A nanobody against a CdiA tRNA nuclease domain

The surface this nanobody covers is made mainly of short strands and the loops beside them, with helices at the margin. It mixes aromatic and aliphatic side chains with aspartates, offering both nonpolar contact and hydrogen bonds. It belongs to a bacterial tRNA nuclease CdiA C-terminal domain-containing protein, and the sequence here may be a single domain of it.

Target sequence: MYKIDKENQKIPTAKFSASERRAAQYLADKGHNVVLRLPVNTQVGVRTSDLLVDGVPYDVYTPKTINPNRIISAIAKKNSQAQGIVLDLTETEVTPNQLGNVLERVQGAGATNIYDIVIIGK

Starting nanobody sequence: QVQLVESGGGLVQAEGSLRLSCLVSGDISFTLAMGWYRQAPGKQREFVARIGISGSTNYADSVRGRFTISKDNSKKTLYLQMGSLQPEDTAVYYCRLISTNSYWGQGTQVTVSS

In silico complex, binder last:
């Protein structure tokens, strides 16, 4: 079970994307403390992540491209937003085998703030 | 109350090996991301190794290929297997649970003699 903050002008779960709900439910079913939250952008170039997973900011990325290299590049561009990524492969034909070691590839592209990739949807 | 207790440090000759342990106790999920950090005298605490919630491992460049992080969920214990130790690995090693609050152990001293 995941939570939405009831006391800080929360958004009902129906207003989050299906992808965000899938990611949150998956991690909650695995026993993590998951909070879906509204973005709060208080500084230039700083974004709030979609999820707090055990207090750590994670973003949800749900690619539609069939090109594995574009998936790696897109994740690397999130380096300033989150320390973890939930990569939801539900909406693409790309498989985990085609991606290889995603974390290693993303960090090799210079994204050193990201140090956890959770793959779902396959 | 959450407590992290490191053990397994000590004095070892260069090229030697040690295994550090971090026992986690208290009312907290052992599914959290966890890591090892170290601090040498006169230096800032630095990252050594991390195991994420996915089970993926990540290492500082200075230890990659020599150190291995792992965990045993049934024993609530995080490990750091350290091989090919060098004098520059000398430091106090700290265990960390990565969550809303950072939980740290008190550290265990590792000293590598030449």
């Amino acid at each position: 079970m995941y939570k939405i903050d009831k006391e800080n002008q929360k958004i009902p779960t129906a207003k989050f994307s299906a992808s965000e709900r899938r990611a949150a439910q998956y991690l909650a079913d695995k026993g993590h403390n998951v909070v879906l939250r509204l973005p709060v952008n208080t500084q230039v170039g700083v974004r709030t992540s979609d999820l707090l997973v055990d207090g750590v900011p994670y973003d949800v990325y749900t690619p539609k491209t069939i090109n594995p290299n574009r998936i790696i590049s897109a994740i690397a561009k999130k380096n300033s937003q989150a320390q973890g990524i939930v990569l939801d492969l539900t909406e693409t034909e790309v498989t985990p085998n085609q991606l290889g070691n995603v974390l290693e590839r993303v960090q090799g592209a210079g994204a050193t703030n990201i140090y956890d990739i959770v793959i779902i949807g396959k | 109350q959450v407590q992290l207790v490191e053990s397994g440090g000590g004095l070892v000759q260069a090229e030697g090996s040690l295994r550090l342990s971090c026992l986690v106790s208290g009312d907290i999920s052992f599914t959290l991301a966890m890591g090892w950090y170290r601090q040498a005298p006169g230096k800032q605490r630095e990252f050594v190794a991390r195991i994420g919630i996915s089970g993926s491992t990540n290492y500082a460049d200075s230890v990659r290929g020599r150190f291995t992080i792992s965990k045993d969920n049934s024993k609530k214990t995080l490990y750091l297997q350290m091989g090919s130790l060098q004098p520059e690995d000398t430091a106090v090693y700290y265990c960390r649970l990565i969550s809303t609050n950072s939980y740290w152990g008190q550290g265990t001293q590792v000293t590598v003699s030449s």

Residues are numbered sequentially along each chain, not by an antibody scheme, and every edit is to the binder. All structures and effects on binding here are a prediction model's estimates, presumably sensible but never measured.

At the start, the binder's CDR2 sets Ile53 against target His32, Tyr58 and Val118, while its Ser54 hydrogen-bonds to target Asp116 and its Arg50 lies against target Tyr115. Leu32 of CDR1 and Thr100 of CDR3 both meet target Asp54. Each round edits the best design so far, called the reference.

Round 1. L32N and R50D replace the leucine resting on target Asp54 and the arginine lying against target Tyr115. The pair is predicted to be unfavorable for binding. The variant cannot be placed reliably on the target. Lost nonpolar contact or a new negative charge near target aspartates could be responsible.

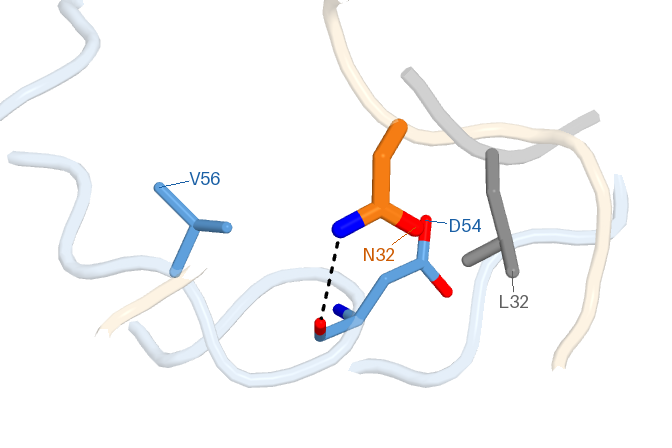
L32N beside target Asp54 and Val56, with the old side chain in gray, the new one in orange and target residues in blue. The close-ups each come from a single predicted structure, whose polar contacts are dashed; the text goes by what most predictions agree on, which may be fewer bonds.

Round 2. N58H and S99D alter two light contacts: binder Asn58 with target Gln107 and Tyr115, and binder Ser99 with target Asp54 and Gly55. In the model, the variant performs far worse than the reference. No dependable complex emerges. Repulsion between the new aspartate and target Asp54 is plausible, although the histidine may contribute.

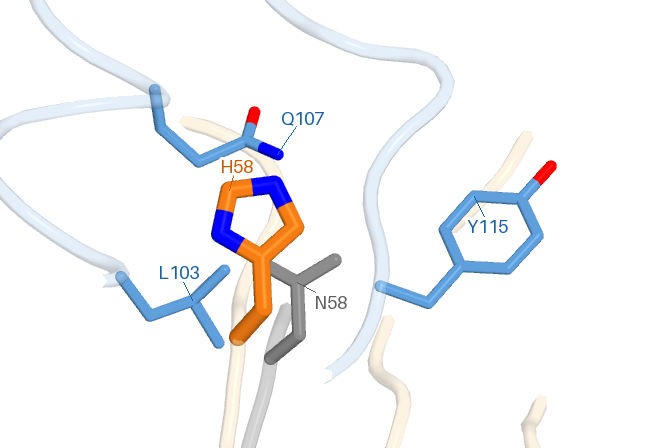
N58H with target Leu103, Gln107 and Tyr115.

Round 3. R50M and S54Y change the CDR2 arginine on target Tyr115 and the serine that bonds to target Asp116 and touches Val118. The short version of the prediction: likely much worse binding. The binder's position becomes uncertain. Tyrosine may be too large for the serine's place, and methionine gives up the arginine's charge.

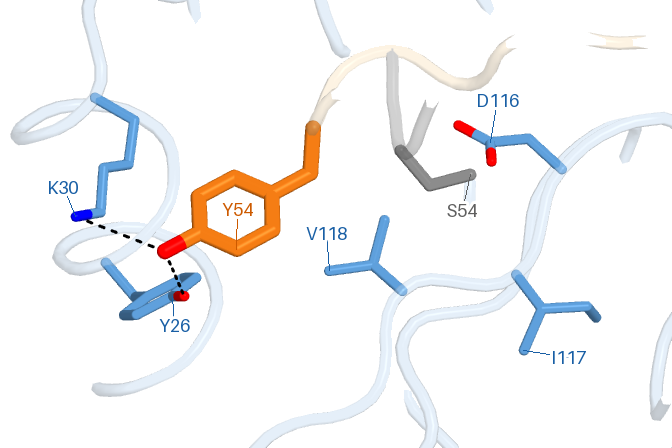
S54Y among target Tyr26, Lys30, Asp116 and Val118.

Round 4. S56I and N58H edit CDR2, where the serine grazes target Leu103 and Asp116 and the asparagine grazes target Gln107 and Tyr115. We would expect weaker binding than the reference's. The new contacts cannot be trusted. N58H has now appeared in two losing variants, but never alone, so its share is unknown.

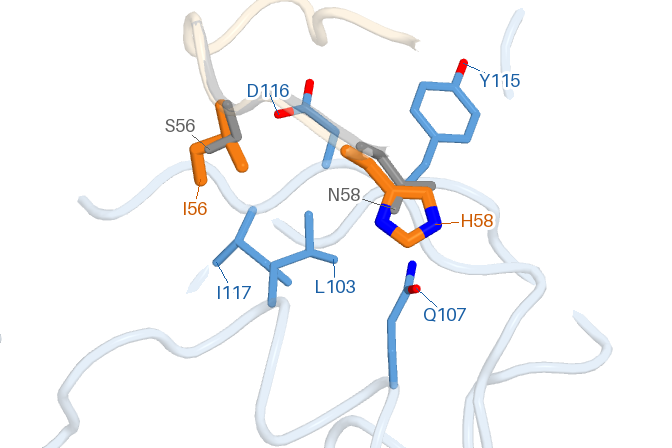
N58H and S56I with target Leu103, Gln107, Tyr115 and Asp116.

Round 5. I98W and T100L enlarge two CDR3 residues. Binder Ile98 only brushes target Asp54 and Val56, while binder Thr100 shares a backbone hydrogen bond with that aspartate. Of the reference and the variant, the better predicted binder is the variant, and both edits are carried forward. The nanobody shifts, bringing its Trp98 against target Tyr115 and its Leu100 lightly against target Gly55, Val56, Pro57 and Gln83. Hydrogen bonds form from binder Thr31 to target Asp54, from the binder's Ile53 backbone to target His32, and from binder Asn58 to target Asn101. Binder Ser54 loses its bond to target Asp116. The gain may come from the aromatic contact, the reseating or both.

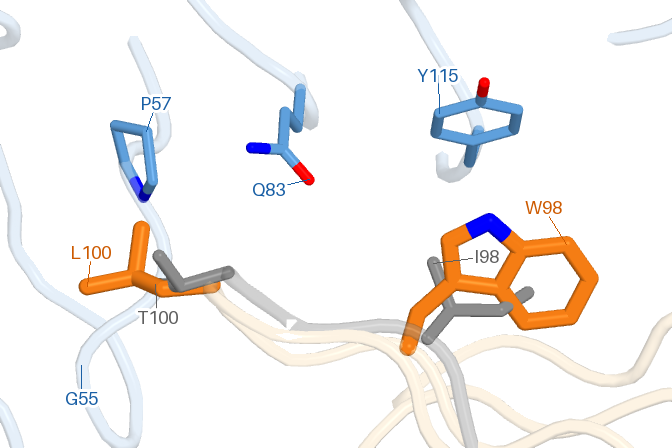
T100L and I98W with target Gly55, Pro57, Gln83 and Tyr115, the old binder laid onto the new pose.

Round 6. L32V shortens the CDR1 side chain that rests on target Asp54. Per the model, binding moves downward relative to the new reference. Valine only skims target Asp54 and Val56. Since both side chains are nonpolar, the loss suggests that leucine's reach and shape matter here.

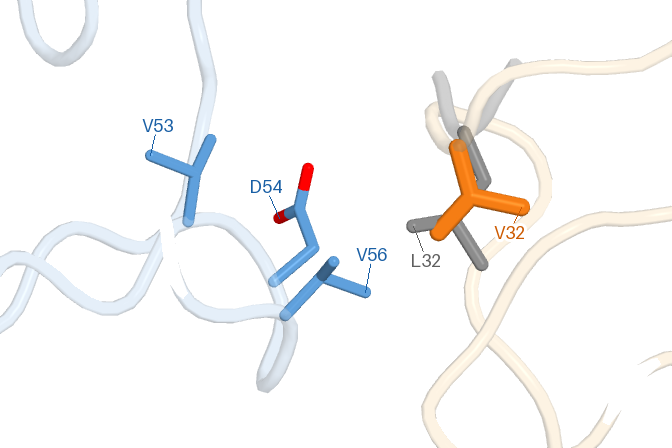
L32V with target Val53, Asp54 and Val56.

Round 7. I53S replaces the CDR2 isoleucine nestled among target Leu27, His32, Val53, Tyr58 and Val118, whose backbone bonds to target His32 and Asp116. The edit is computed to be strongly unfavorable for binding. No reliable arrangement remains, probably because a small polar serine cannot fill this largely hydrophobic pocket.

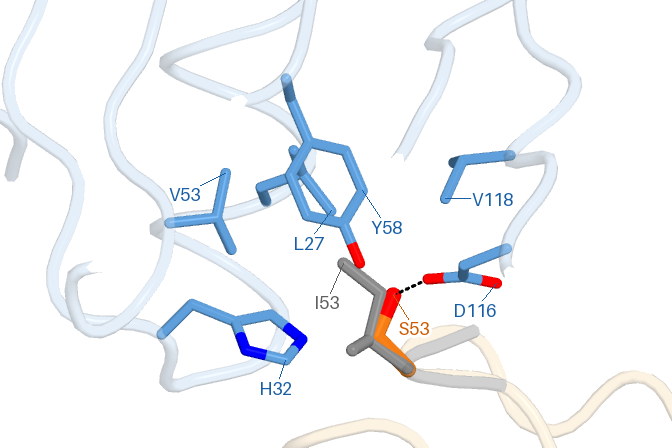
I53S among target Leu27, His32, Val53, Tyr58 and Val118.

Round 8. L32Y and R50K exchange the leucine on target Asp54 and the arginine that now lies against target Leu103 and Tyr115. The variant is predicted to perform far worse than the reference. Its placement is unresolved. The tyrosine may crowd the target loop, and lysine keeps the charge but lacks the flat guanidinium group that suits an aromatic neighbor.

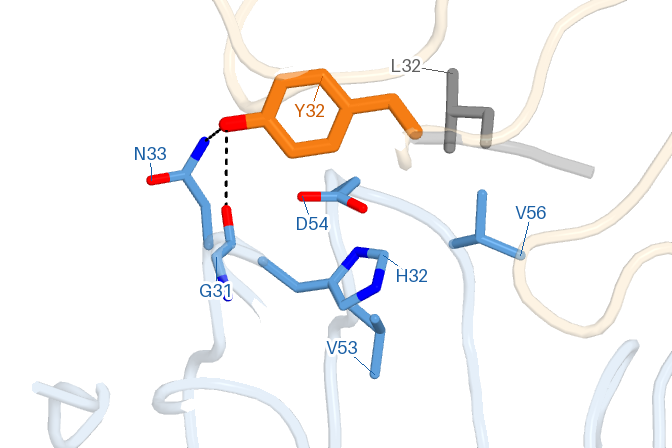
L32Y with target His32, Asn33, Asp54 and Val56.

Round 9. S56Q and Y59R change binder Ser56, in faint contact with target Asp116 and Ile117, and binder Tyr59, which just reaches target Glu104. In brief, the forecast is likely worse binding. The glutamine bonds to the backbone of target Ile119, but the arginine finds no steady partner. A positive charge introduced near a glutamate does not guarantee a salt bridge.

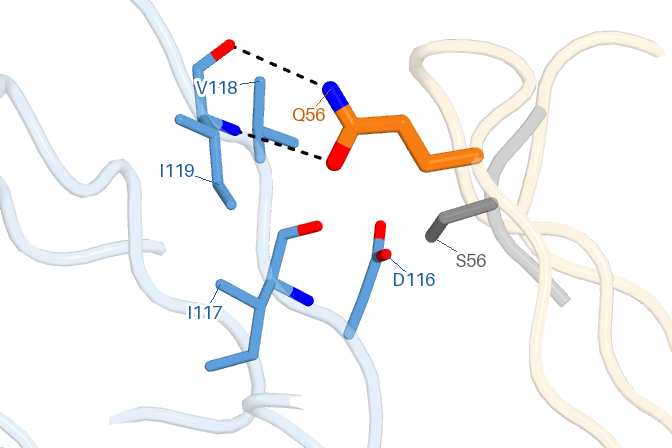
S56Q with target Asp116, Ile117, Val118 and Ile119.

Round 10. I53E puts a carboxylate where the binder's isoleucine meets target Leu27, His32, Val53, Tyr58 and Val118. We would expect binding to be much weaker than the reference's. The model settles on no convincing complex. Burying a charge among nonpolar groups, near target Asp116, is probably costly, and as with serine the hydrophobic fit is lost.

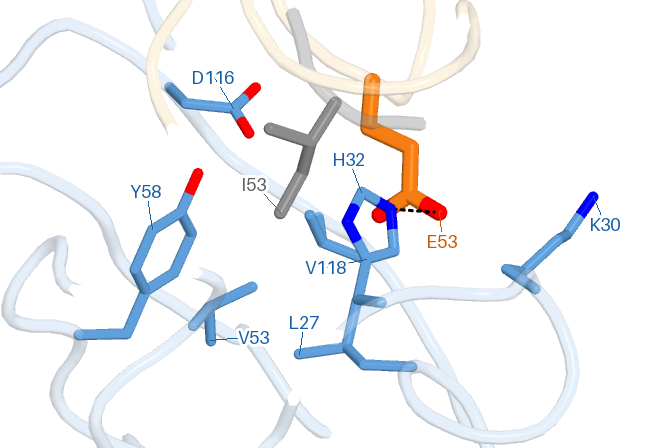
I53E among target Leu27, His32, Tyr58, Asp116 and Val118.

Round 11. N58F and Y59G replace the asparagine that bonds to target Asn101 and leans on Leu103, and the tyrosine brushing target Glu104. Of the two designs, the better predicted binder is by far the reference. The phenylalanine lies against target Glu104, and the glycine makes no lasting contact. The missing hydrogen bond or a looser CDR2 backbone could explain the loss.

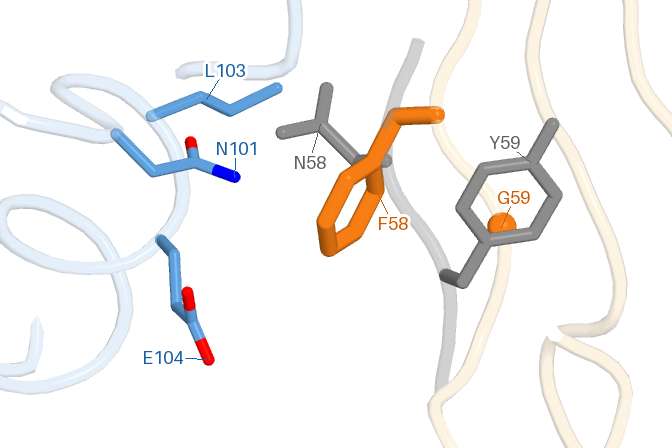
N58F and Y59G with target Asn101, Leu103 and Glu104.

Round 12. S29T and R50K are conservative edits to the CDR1 serine against target Asp54 and the CDR2 arginine against target Leu103 and Tyr115. Modelled binding moves sharply downward from the reference. The interface is too uncertain to read. Both variants carrying R50K fare badly, which suggests a need for arginine without isolating it.

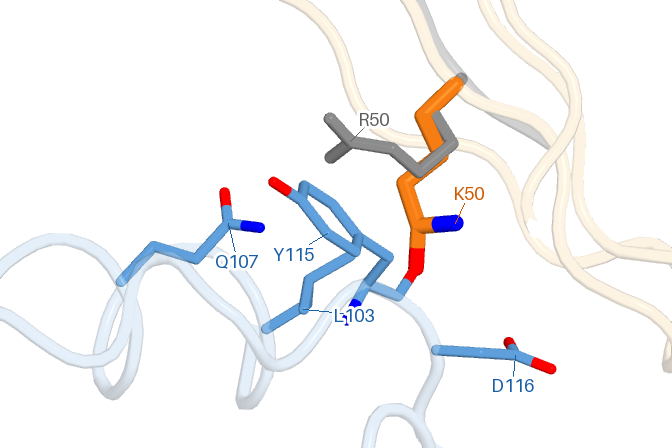
R50K with target Leu103, Gln107, Tyr115 and Asp116.

Round 13. S29K and Y59R put positive charges in place of the serine on target Asp54 and the tyrosine near target Glu104. Together they are predicted to be highly unfavorable for binding. Neither forms a salt bridge: the lysine bonds to the backbone of target Gly31, and the arginine has no stable contact. The hydrogen bonds gained in round 5 disappear, with binder Asn58 turning to target Gln107. The longer side chains may disturb that network.

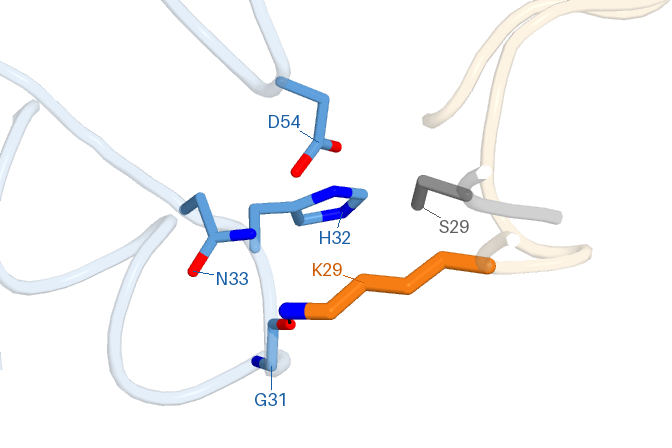
S29K with target Gly31, His32, Asn33 and Asp54.

Round 14. Y59W and R96K change the tyrosine grazing target Glu104 and a CDR3 arginine with no persistent target contact. In the model, the variant performs better than the reference, and both edits are kept. The tryptophan still only grazes target Glu104, and the lysine gains no steady partner, so the contacts do not explain the gain.

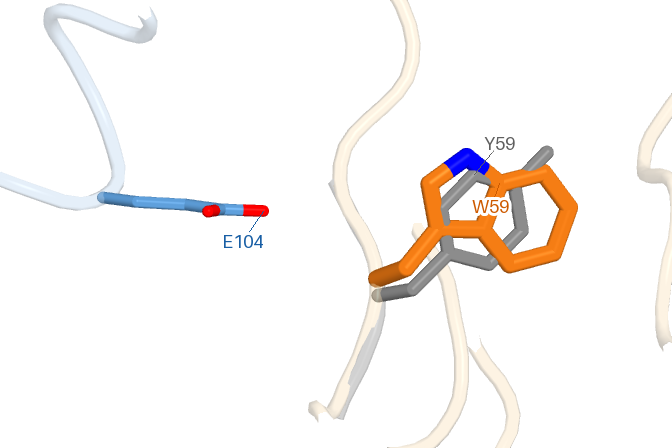
Y59W beside target Glu104.

Round 15. G52R and S99G edit a CDR2 glycine just touching target Asp116 and a CDR3 serine just touching target Val56 and Gln83. The prediction, in short: likely far worse binding. The arginine lies against target Tyr115 and Asp116 and bonds to the tyrosine's backbone, while the new glycine loses touch. The binder shifts and gains some contacts, but its Ser29 and Thr31 lose their hold on target Asp54 and His32. Making room for arginine may cost more than it returns.

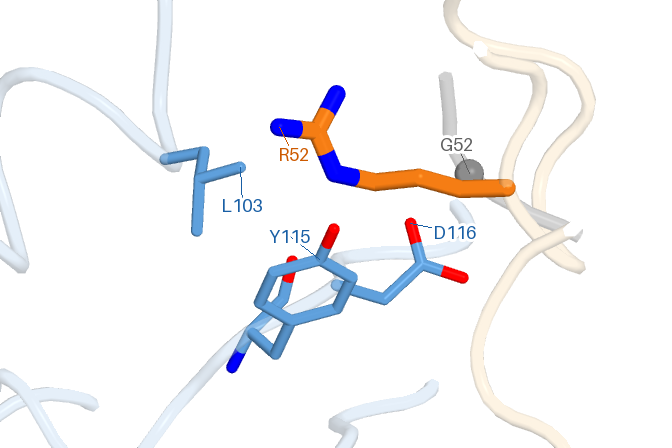
G52R with target Leu103, Tyr115 and Asp116.

Round 16. I53V and N58R trim the isoleucine in the hydrophobic pocket and replace the asparagine bonded to target Asn101. Between variant and reference, the model favors the reference by a wide margin. Valine keeps the backbone bonds and contact with target His32 and Tyr58, but no longer presses on Leu27, Val53 or Val118. The new arginine merely brushes target Asn101 and Leu103. Binder Arg50 also leaves target Tyr115, and framework Arg64 loses a salt bridge to target Glu104. An underfilled pocket fits the earlier rounds, though either edit could contribute.

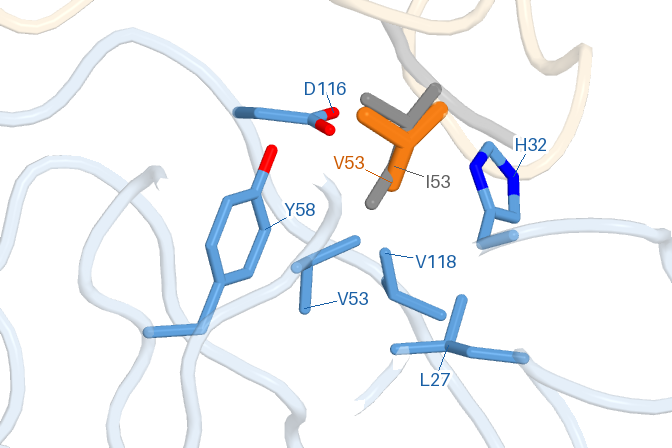
I53V among target Leu27, His32, Val53, Tyr58 and Val118.

Round 17. A33G and L100D remove the CDR1 methyl group against target Tyr115 and the CDR3 leucine now resting on target Pro57. Per the model, binding falls well below the reference's. The glycine has no steady contact, and the aspartate bonds to the backbone of target Gly55. The binder shifts, gaining hydrogen bonds through its Ser54 but losing the Ser29 and Thr31 contacts, as in round 15. The new polar bonds apparently cannot repay these losses.

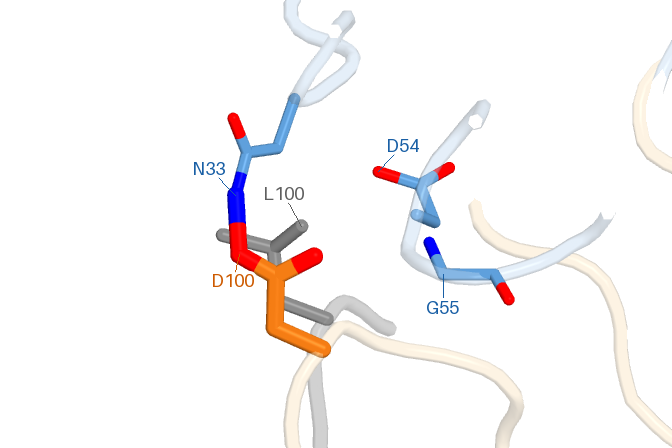
L100D with target Asn33, Asp54 and Gly55, the old binder laid onto the new pose.

Round 18. T31G removes the side chain of a CDR1 residue that lies against target His32 and hydrogen-bonds to target Asp54. The edit is predicted to be favorable for binding and is carried forward. Glycine touches both only lightly, but binder Ser29 now bonds to target Asp54. The smaller, more flexible residue may let the loop settle with serine as the aspartate's partner.

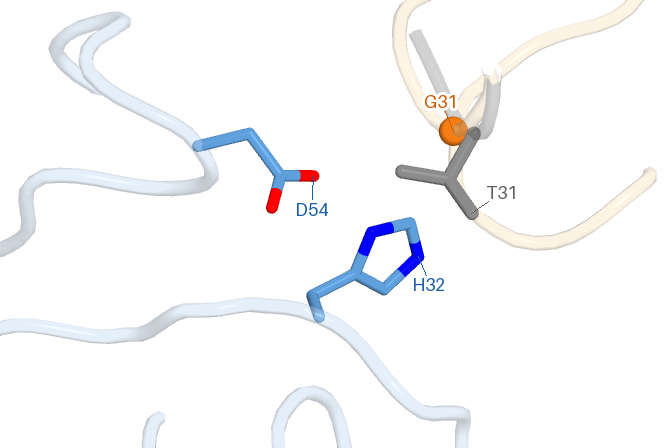
T31G with target His32 and Asp54.

Round 19. S56H and S99T enlarge two binder serines, the first skimming target Asp116 and Ile117, the second target Val56 and Gln83. We would expect far weaker binding than the reference's. The histidine bonds to the backbone of target Ile117, the threonine brushes target Asp54 and Val56, and binder Leu32 loses its close contact with that valine. Added bulk at either position may unsettle the fit.

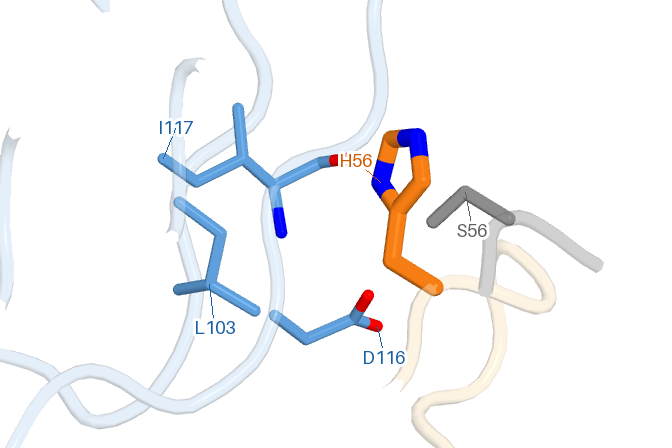
S56H with target Leu103, Asp116 and Ile117.

The best design overall is the one from round 18, carrying T31G, Y59W, R96K, I98W and T100L. It is predicted to bind far better than the start, and its interface is modelled with confidence.

Final sequence: QVQLVESGGGLVQAEGSLRLSCLVSGDISFGLAMGWYRQAPGKQREFVARIGISGSTNWADSVRGRFTISKDNSKKTLYLQMGSLQPEDTAVYYCKLWSLNSYWGQGTQVTVSS

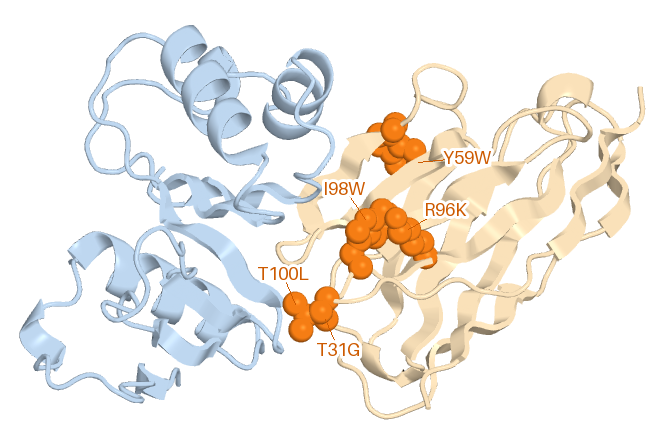
The whole final complex, with the target in pale blue, the binder in pale orange and the side chains that differ from the start as orange spheres.

The predictions favor, most clearly, isoleucine at binder position 53, filling the pocket of target Leu27, His32, Val53, Tyr58 and Val118 while its backbone bonds to target His32 and Asp116. They also favor surrounding target Tyr115 with the binder's small Ala33, flat-ended Arg50 and aromatic Trp98. Leucines suit binder position 32, against target Asp54 and Val56, and position 100, against target Pro57. Polar links run from binder Ser29, Asn58 and Arg64 to target Asp54, Asn101 and Glu104, respectively, and glycine is preferred to threonine at binder position 31.

The predictions argue against a small polar or acidic residue at binder position 53 and against shortening binder Leu32. Less certainly, because those edits come in pairs, they discourage replacing the binder's Arg50 or Asn58, enlarging its Ser29, Gly52, Ser54 or Ser56, and placing aspartate at its positions 99 or 100. Several variants gain a hydrogen bond to the target backbone and still lose in the model, so a new contact should be weighed against those it displaces.